# Reading a minibinder's interface with a GyrI-like protein

The target is a GyrI-like domain-containing protein from Micrococcales: MDEIRLMEVVEQPVAAVRARVPVEDLSRCIEQSLRTVLASVSARGARTAGPPFARYRAVAADAVDVEIGFPVDPVVEDSGEVISSTLPAARVVEAIHRGPYDHLAGAYAEIERWMFDHHLTPSEEMWEVYEAGPESDPDPNTWRTRIVWPTVALMLTERNPS

The starting design is a 70-residue minibinder: SELRELLAAFYELVESDDYDEEAERALRRRFRRLQRDNPGNPFGIAFIARLMPIVASKRYRRRARELERR

The predicted pose of the binder on its target:
Amino acid sequence: MDEIRLMEVVEQPVAAVRARVPVEDLSRCIEQSLRTVLASVSARGARTAGPPFARYRAVAADAVDVEIGFPVDPVVEDSGEVISSTLPAARVVEAIHRGPYDHLAGAYAEIERWMFDHHLTPSEEMWEVYEAGPESDPDPNTWRTRIVWPTVALMLTERNPS
Amino acid sequence: SELRELLAAFYELVESDDYDEEAERALRRRFRRLQRDNPGNPFGIAFIARLMPIVASKRYRRRARELERR
């Protein structure tokens, strides 16, 4: 995994689908939602402005609450199940995972340790950006997944940060 | 499924005011076995792994509250 770093990201307009699915259906949901968003963006004569993402929202007991789509420029209006949304401007922990998706779990273990060592509290909301995947090359060793995790200083949250 | 059961168990740790460090250790061991033994759903495995930093922040918040009482 490439070096973990703390950085600032800017707000990013997106076209997305929101879904709430059982965890065992997540892979299929991501694939289907990306096809739906791409078709909608293309049908409107708009363009994606970057690689696809999956944004995970608050923890839930029985389902994964996910927003899946593409950056767009300019913004698009809501159309059917595809919504206009944004990835927020934030201070984030960023990590780049290279390789197959079944090794992503190791990246999250490294991020947990890194955040602890740097006194950072992870947001419950975060996103993955699929910068290279099966659509670009069938060899999983060429795939890149950017993990973007909004965070605040852990020790400051105990003292009412502003 | 075992993924669904683990999600529910980690959710309980995240939502509980009564944080149980032994339960967290047991769930983390169970998750590591699942990773080894069931490679068929990489996004589901990664989703559960993503909860680990969140659970850790709950552990620190609980410890901070205990210090406040005393």

The site includes a nonpolar patch around target V23, L26, Y56 and V59, an aromatic stretch formed by Y101, Y108, Y130 and W149, and the acidic E24, E112 and E124. Helix 3 of the binder makes most of the contacts, with help from helix 1. All structures and outcomes here come from prediction, not measurement, and real binding may differ.

Each variant is built from, and compared with, the best design so far, called the working design.

## The middle of helix 3

What do the substitutions F47S and R50F do? Binder F47 rests on target L26, Y56 and V64, and binder R50 on target Y56, Y108, M126 and W149. The variant ranks worse. F50 keeps the arginine's neighbors and adds target V59, but S47 only grazes its patch, so lost nonpolar contact may be the cost.

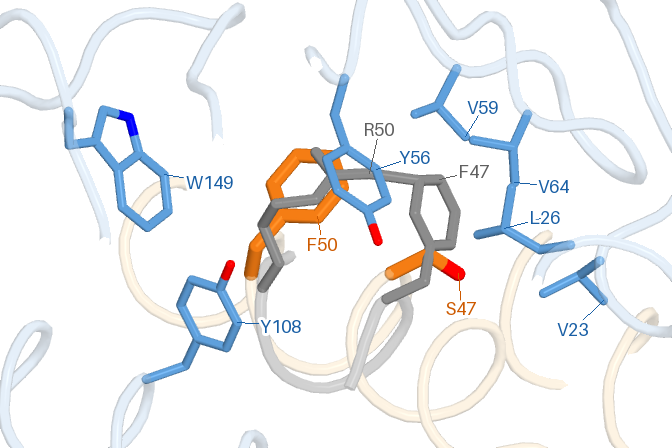
R50F and F47S near target L26, Y56, Y108 and W149, with old side chains gray, new ones orange and target residues blue. These views use one predicted model apiece and draw its polar contacts as dashes; some don't hold up in repeat predictions, and the text doesn't count them.

How does the binder fare with L7I, F47V and A49W? L7 touches target V23, F47 covers the L26 patch, and A49 meets target A105 and Y108. Predicted binding is much weaker. I7 adds target A61 and W49 keeps its partners, while V47 trades target L26 and Y56 for V23 and V59. Valine may be too short, or tryptophan too bulky.

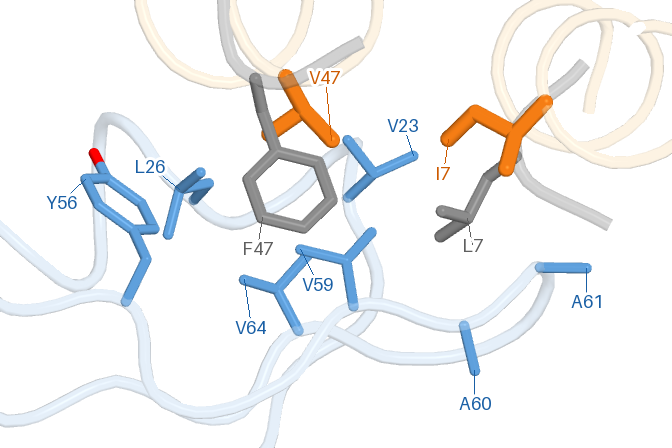
F47V and L7I near target V23, L26, Y56 and V64.

What if A49I, R50Y and P53W come together? Binder A49 and R50 both touch target Y108, and P53 lies against target E112, P122 and W149. This variant ranks far worse, and the prediction cannot place it reliably. Three bulky side chains so close together may crowd the interface.

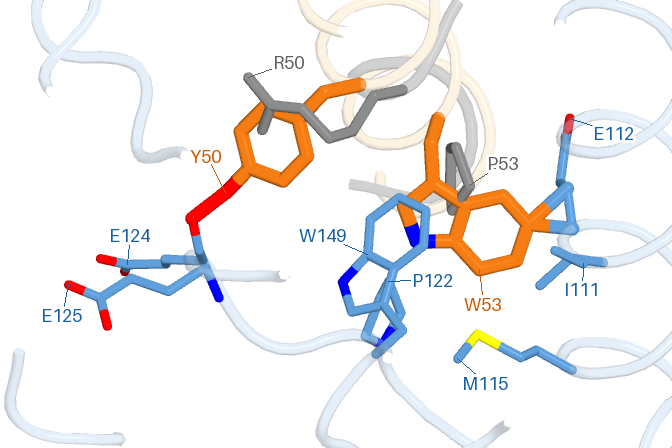
R50Y and P53W near target E112, P122 and W149.

Binder A46 touches target L104, and S57 touches target P122: what follows from A46R and S57M? The pair is predicted to weaken binding. R46 forms a salt bridge with target E128 and M57 reaches target M115, but binder P42 loses target D102 and binder F43 loses target Y101. The longer side chains may be displacing useful contacts.

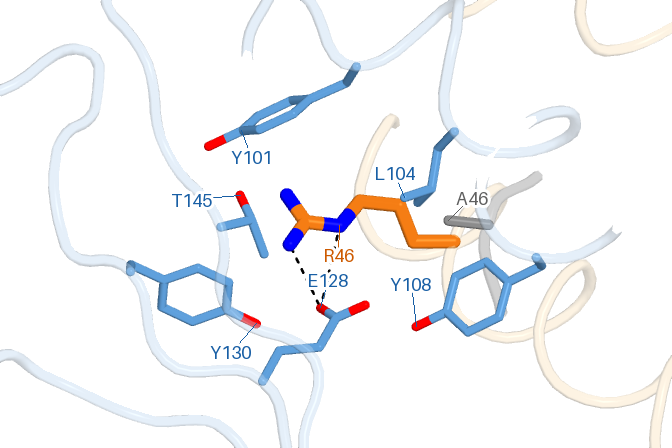
A46R near target Y101, L104, E128 and Y130.

## The ends of helix 3 and their neighbors

What is the effect of G44A and Y60R? G44 only brushes target V23, and Y60 leans on target F116. The variant ranks better and becomes the working design. A44 now sits against V23, and R60 hydrogen-bonds to the backbone of target L120. Alanine also suits a helix better than glycine does, so either substitution could contribute.

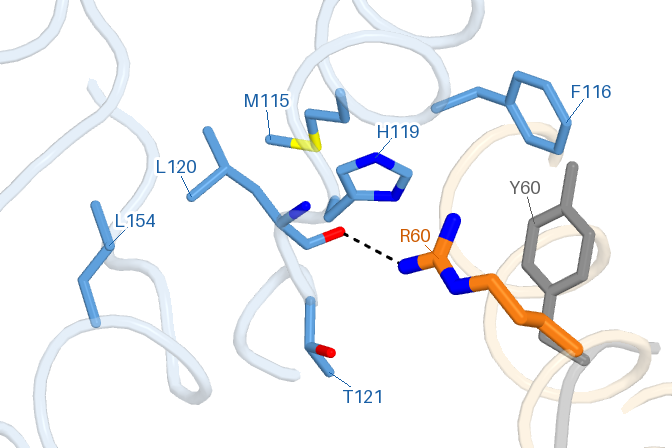
Y60R near target F116 and L120.

How do Y11W, F47M and A56L compare? Y11 covers target V59, A60 and A61, F47 meets target V23, L26, Y56 and V64, and A56 touches target E112. They are predicted to destabilize the complex greatly, leaving no dependable binding position. With three regions changed at once, the cause is unclear.

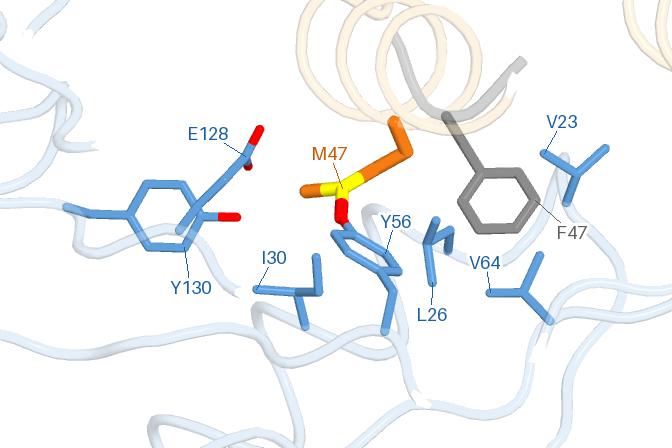
F47M near target V23, L26, Y56 and V64.

What happens with Y11V and A44F? Y11 lies on the target's V59 loop, and A44 on target V23. Predicted binding is far weaker, with the binder's placement uncertain. A phenyl ring may not fit where a methyl group already reaches the target, though the change at 11 could also matter.

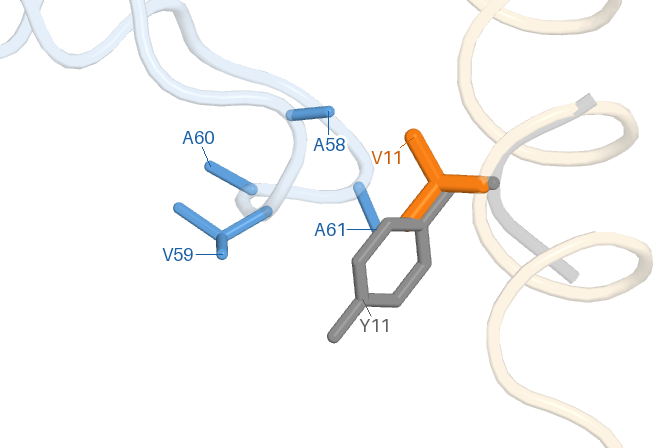
Y11V near target V59, A60 and A61, with the variant laid onto the earlier design's pose.

Where do N41F and A46G lead? N41, in the loop before helix 3, just grazes target E24, and A46 touches target L104. The variant ranks far worse and yields no trustworthy complex. Glycine removes a methyl group and may loosen the helix, while phenylalanine offers little to an acidic neighbor.

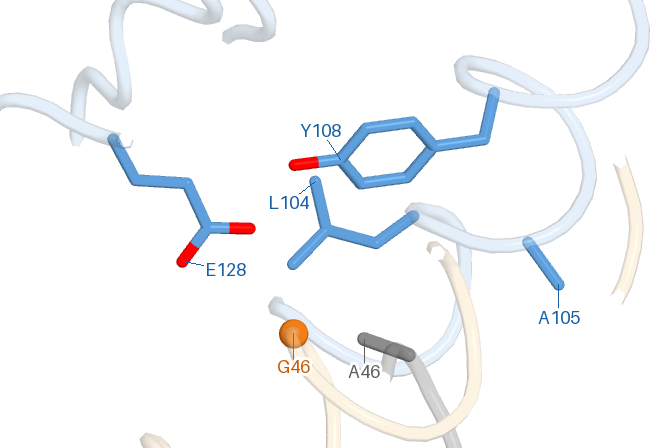
A46G near target L104, A105 and Y108.

And N41K with L51V and P53V? N41 skims target E24, L51 has no lasting contact in the working design, and P53 meets target E112 and W149. The trio is predicted to strengthen binding and is carried forward. K41 lies against E24, a plausible charge match, while V51 only brushes target V59. V53 adds target Y108 and P122, and replacing proline restores a backbone NH that may steady the helix. The individual shares are unknown.

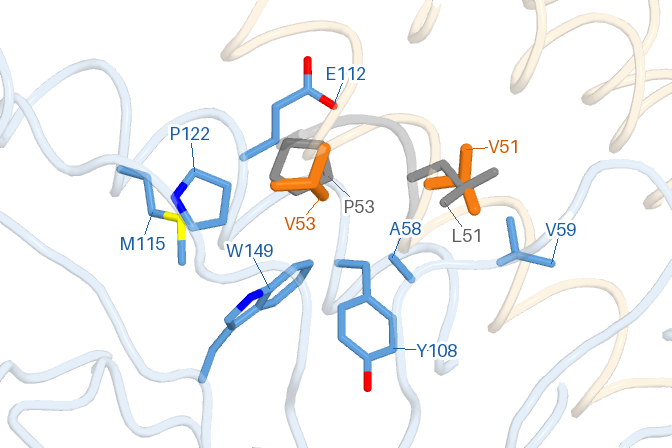
P53V and L51V near target V59, Y108, P122 and W149.

## Along helix 3 to the C terminus

Binder I54 rests on target W149, and S57 on target P122: what do I54R and S57A do? Predicted binding is weaker. A57 keeps P122, whereas R54 leaves W149 for a salt bridge with target E124. An exposed ion pair may not repay the loss of nonpolar contact with tryptophan.

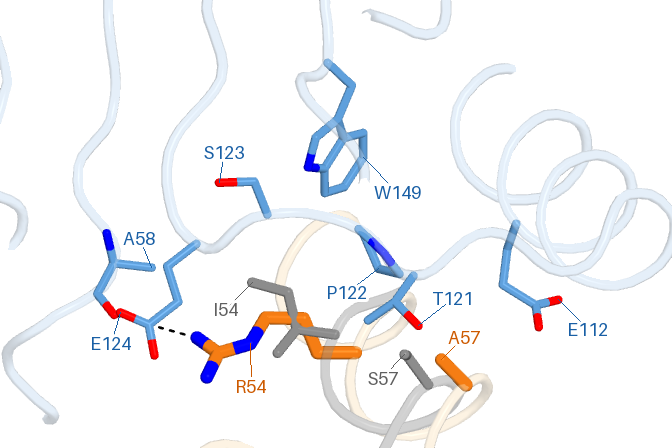
I54R and S57A near target P122, E124 and W149.

What about F43I, R50A and R61K? F43 sits among target S27, I30, Y101 and Y130, and R61 touches target L154. R50, alongside its nonpolar contacts, now hydrogen-bonds to target Y108 and pairs with target E128. The variant ranks far worse, with no reliable fit. Isoleucine may fill the ring's pocket poorly, but R50's interactions are removed too.

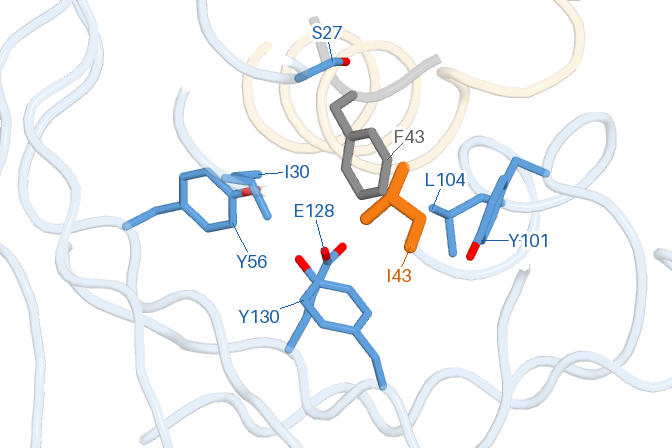
F43I near target S27, I30, Y101 and Y130.

How does S57A fare alongside R60W? S57 touches target P122, and R60 lies against target F116. The ranking is about the same, and the working design stays. A57 keeps its contact and W60 spreads over target E112, M115 and F116, but binder R50 loses its polar links to target Y108 and E128. Gains and losses may cancel. The result also casts suspicion on I54R in the earlier pairing with S57A.

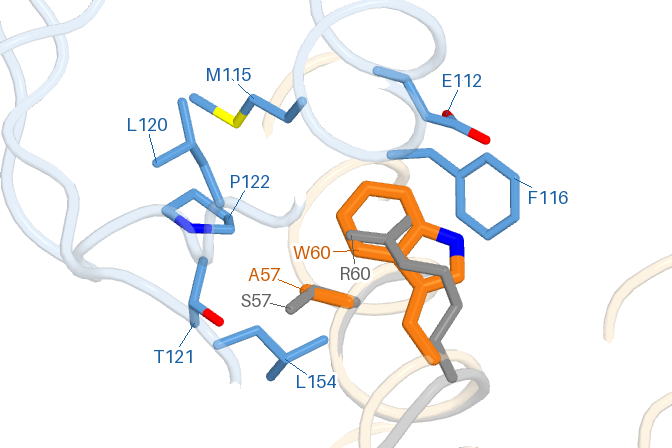
R60W and S57A near target E112, M115, F116 and P122.

What comes of Y11E, F43I and R50A? Y11 covers the target's V59 loop, F43 occupies the pocket by target Y101 and Y130, and R50 spans target Y56, Y108, E128 and W149. The set is predicted to weaken binding greatly, and no convincing arrangement emerges. F43I and R50A again appear together, so their effects cannot be separated here.

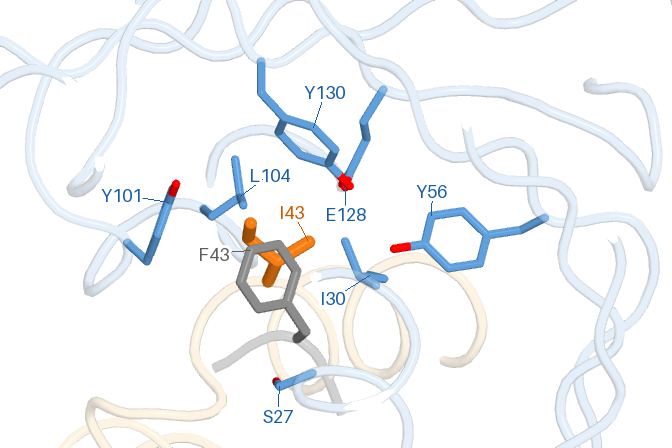
F43I near target I30, Y101 and Y130.

Suppose Y11E and R50A are joined by I54R instead: what then? Y11 and R50 start with the contacts just described, and I54 touches target W149. The variant ranks worse, although it does have a defined pose. E11 only skims target V59, A50 retains just target Y108 and W149, and R54 stays on W149. Thinner contact may explain the decline. Since the pose survives R50A, F43I is the likelier cause of the two preceding collapses.

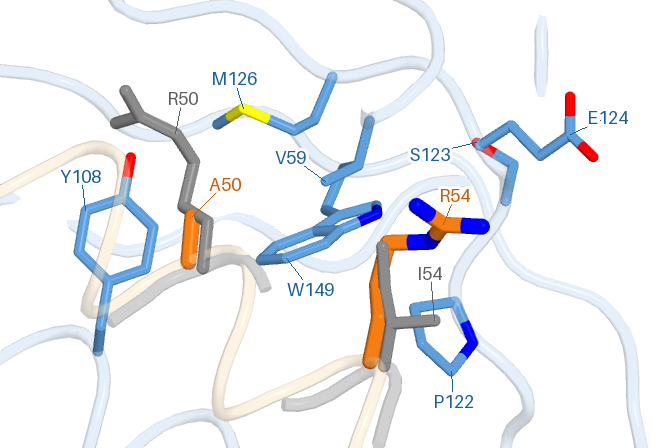
R50A and I54R near target Y108, E124 and W149.

What do R61K and E68N change? R61 touches target L154, and E68 grazes target E158 and R159. Predicted binding is essentially unchanged, and neither substitution is kept. K61 moves to target T121 and N68 has no lasting partner, suggesting that these peripheral contacts count for little.

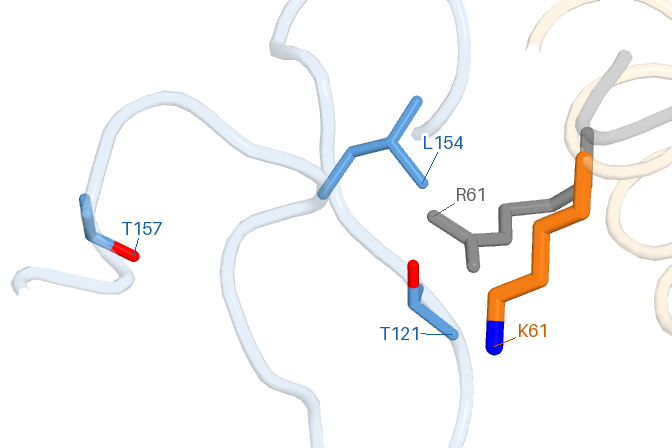
R61K near target T121 and L154.

## Around binder positions 43 and 47

How do Y11E and R50A fare with F47R? Y11 covers target V59 to A61, F47 meets target V23, L26, Y56 and V64, and R50 reaches from target Y56 to E128 and W149. The combination is predicted to stabilize the complex and becomes the working design. E11 keeps V59, A50 touches target Y108 and W149, and R47 lies along V23, L26 and Y56. The contacts alone do not explain the gain. Perhaps arginine's long chain covers the patch while its charge stays near an acidic surface, in space freed at position 50.

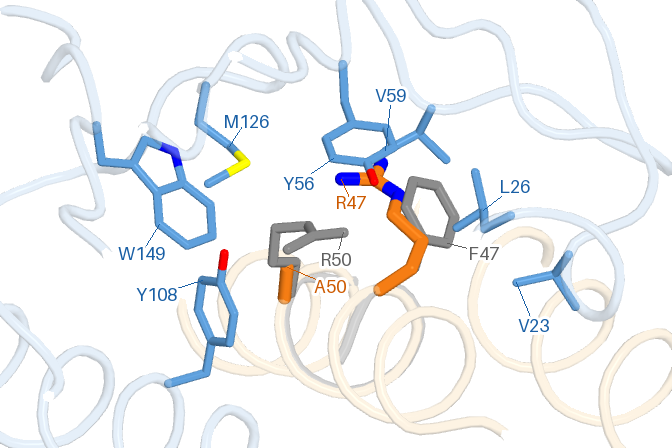
F47R and R50A near target V23, L26, Y56, Y108 and W149.

What is the effect of L7I and F43L? L7 touches target V23, and F43 contacts target S27, I30, Y101 and Y130. The variant ranks worse. I7 keeps V23, but L43 loses I30 and Y130. As with isoleucine, an aliphatic side chain seems unable to stand in for the flat ring.

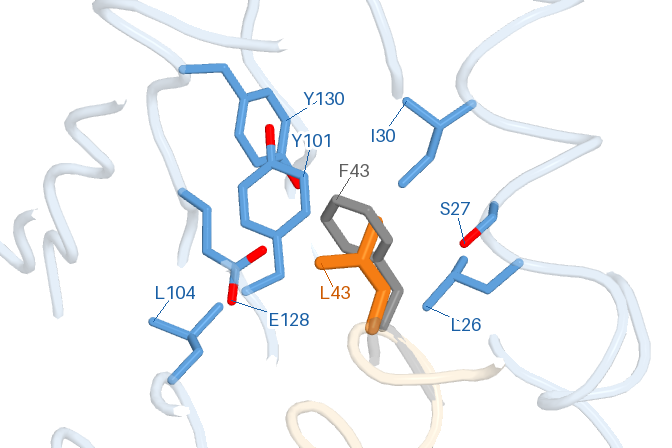
F43L near target S27, I30, Y101 and Y130.

What happens when R47F accompanies I54L? R47 runs along target V23, L26 and Y56, and I54 meets target E124 and W149. Predicted binding is weaker. F47 exchanges V23 for target V64, L54 adds target P122, and binder E11 loses target V59. This fits a preference for arginine at 47 in this setting, though I54L may share the cost.

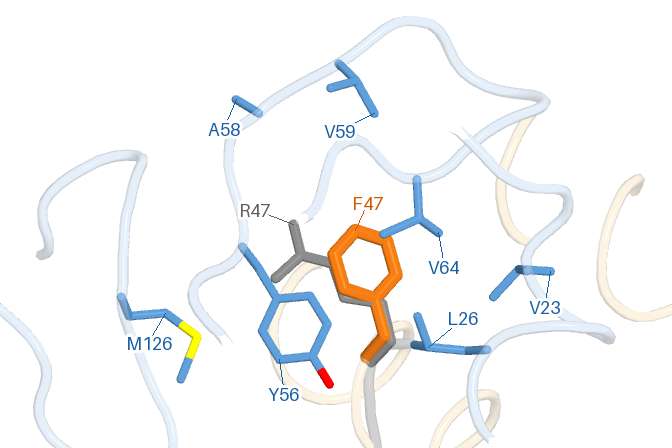
R47F near target V23, L26, Y56 and V64.

How do K41N, F43I and R47L fare? K41 lies against target E24 and hydrogen-bonds to its backbone, F43 fills the pocket by target Y101, and R47 covers target V23, L26 and Y56. The variant ranks far worse and cannot be positioned with confidence. That is true of every variant carrying F43I, although removing two positive charges may add to the loss.

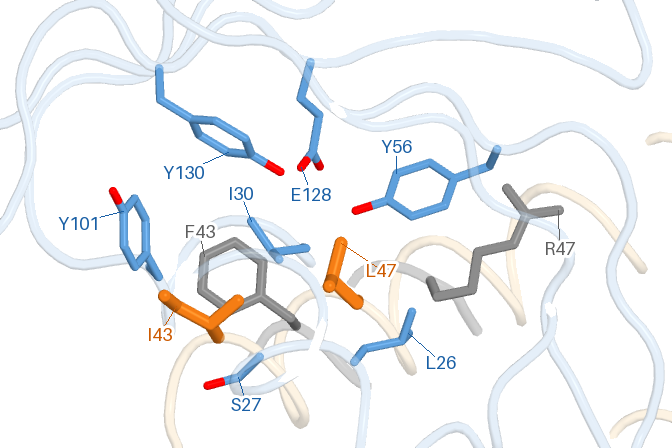
R47L and F43I near target L26, Y56, Y101 and Y130.

## What the target wants from a binder

The best design overall carries Y11E, N41K, G44A, F47R, R50A, L51V, P53V and Y60R. It ranks far better than the start, and its interface is predicted with confidence: SELRELLAAFEELVESDDYDEEAERALRRRFRRLQRDNPGKPFAIARIAAVMVIVASKRRRRRARELERR

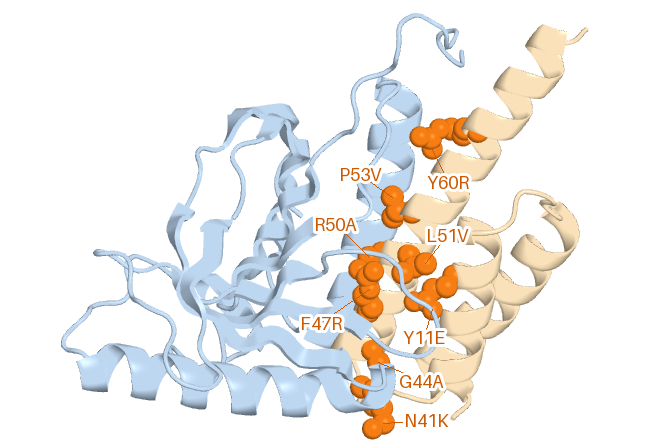
The final complex, with the target pale blue, the binder pale orange and the side chains that differ from the start as orange spheres.

The predictions favor one continuous face of helix 3, though no substitution was tested alone. The most consistent preference is for phenylalanine at binder position 43, among target I30, Y101 and Y130. Alanines at 44, 46 and 49 suit the close approach to target V23, L104, A105 and Y108. Valine at 53 and isoleucine at 54 give branched nonpolar contact with target W149.

Around this core, the predictions favor long, basic side chains: K41 beside target E24, R47 along target V23, L26 and Y56, and R60 reaching the backbone of target L120. R47 is favored in the company of A50 and E11, a pair that ranks worse with its other partners. Positions 57, 61 and 68 appear more tolerant of the modest changes tried.

The predictions argue against aliphatic replacements for F43, bulky side chains at 44, 46 or 49, short ones at 47, and arginine at 54. A new salt bridge is no guarantee of stronger predicted binding here, especially when it comes at the expense of close nonpolar contact.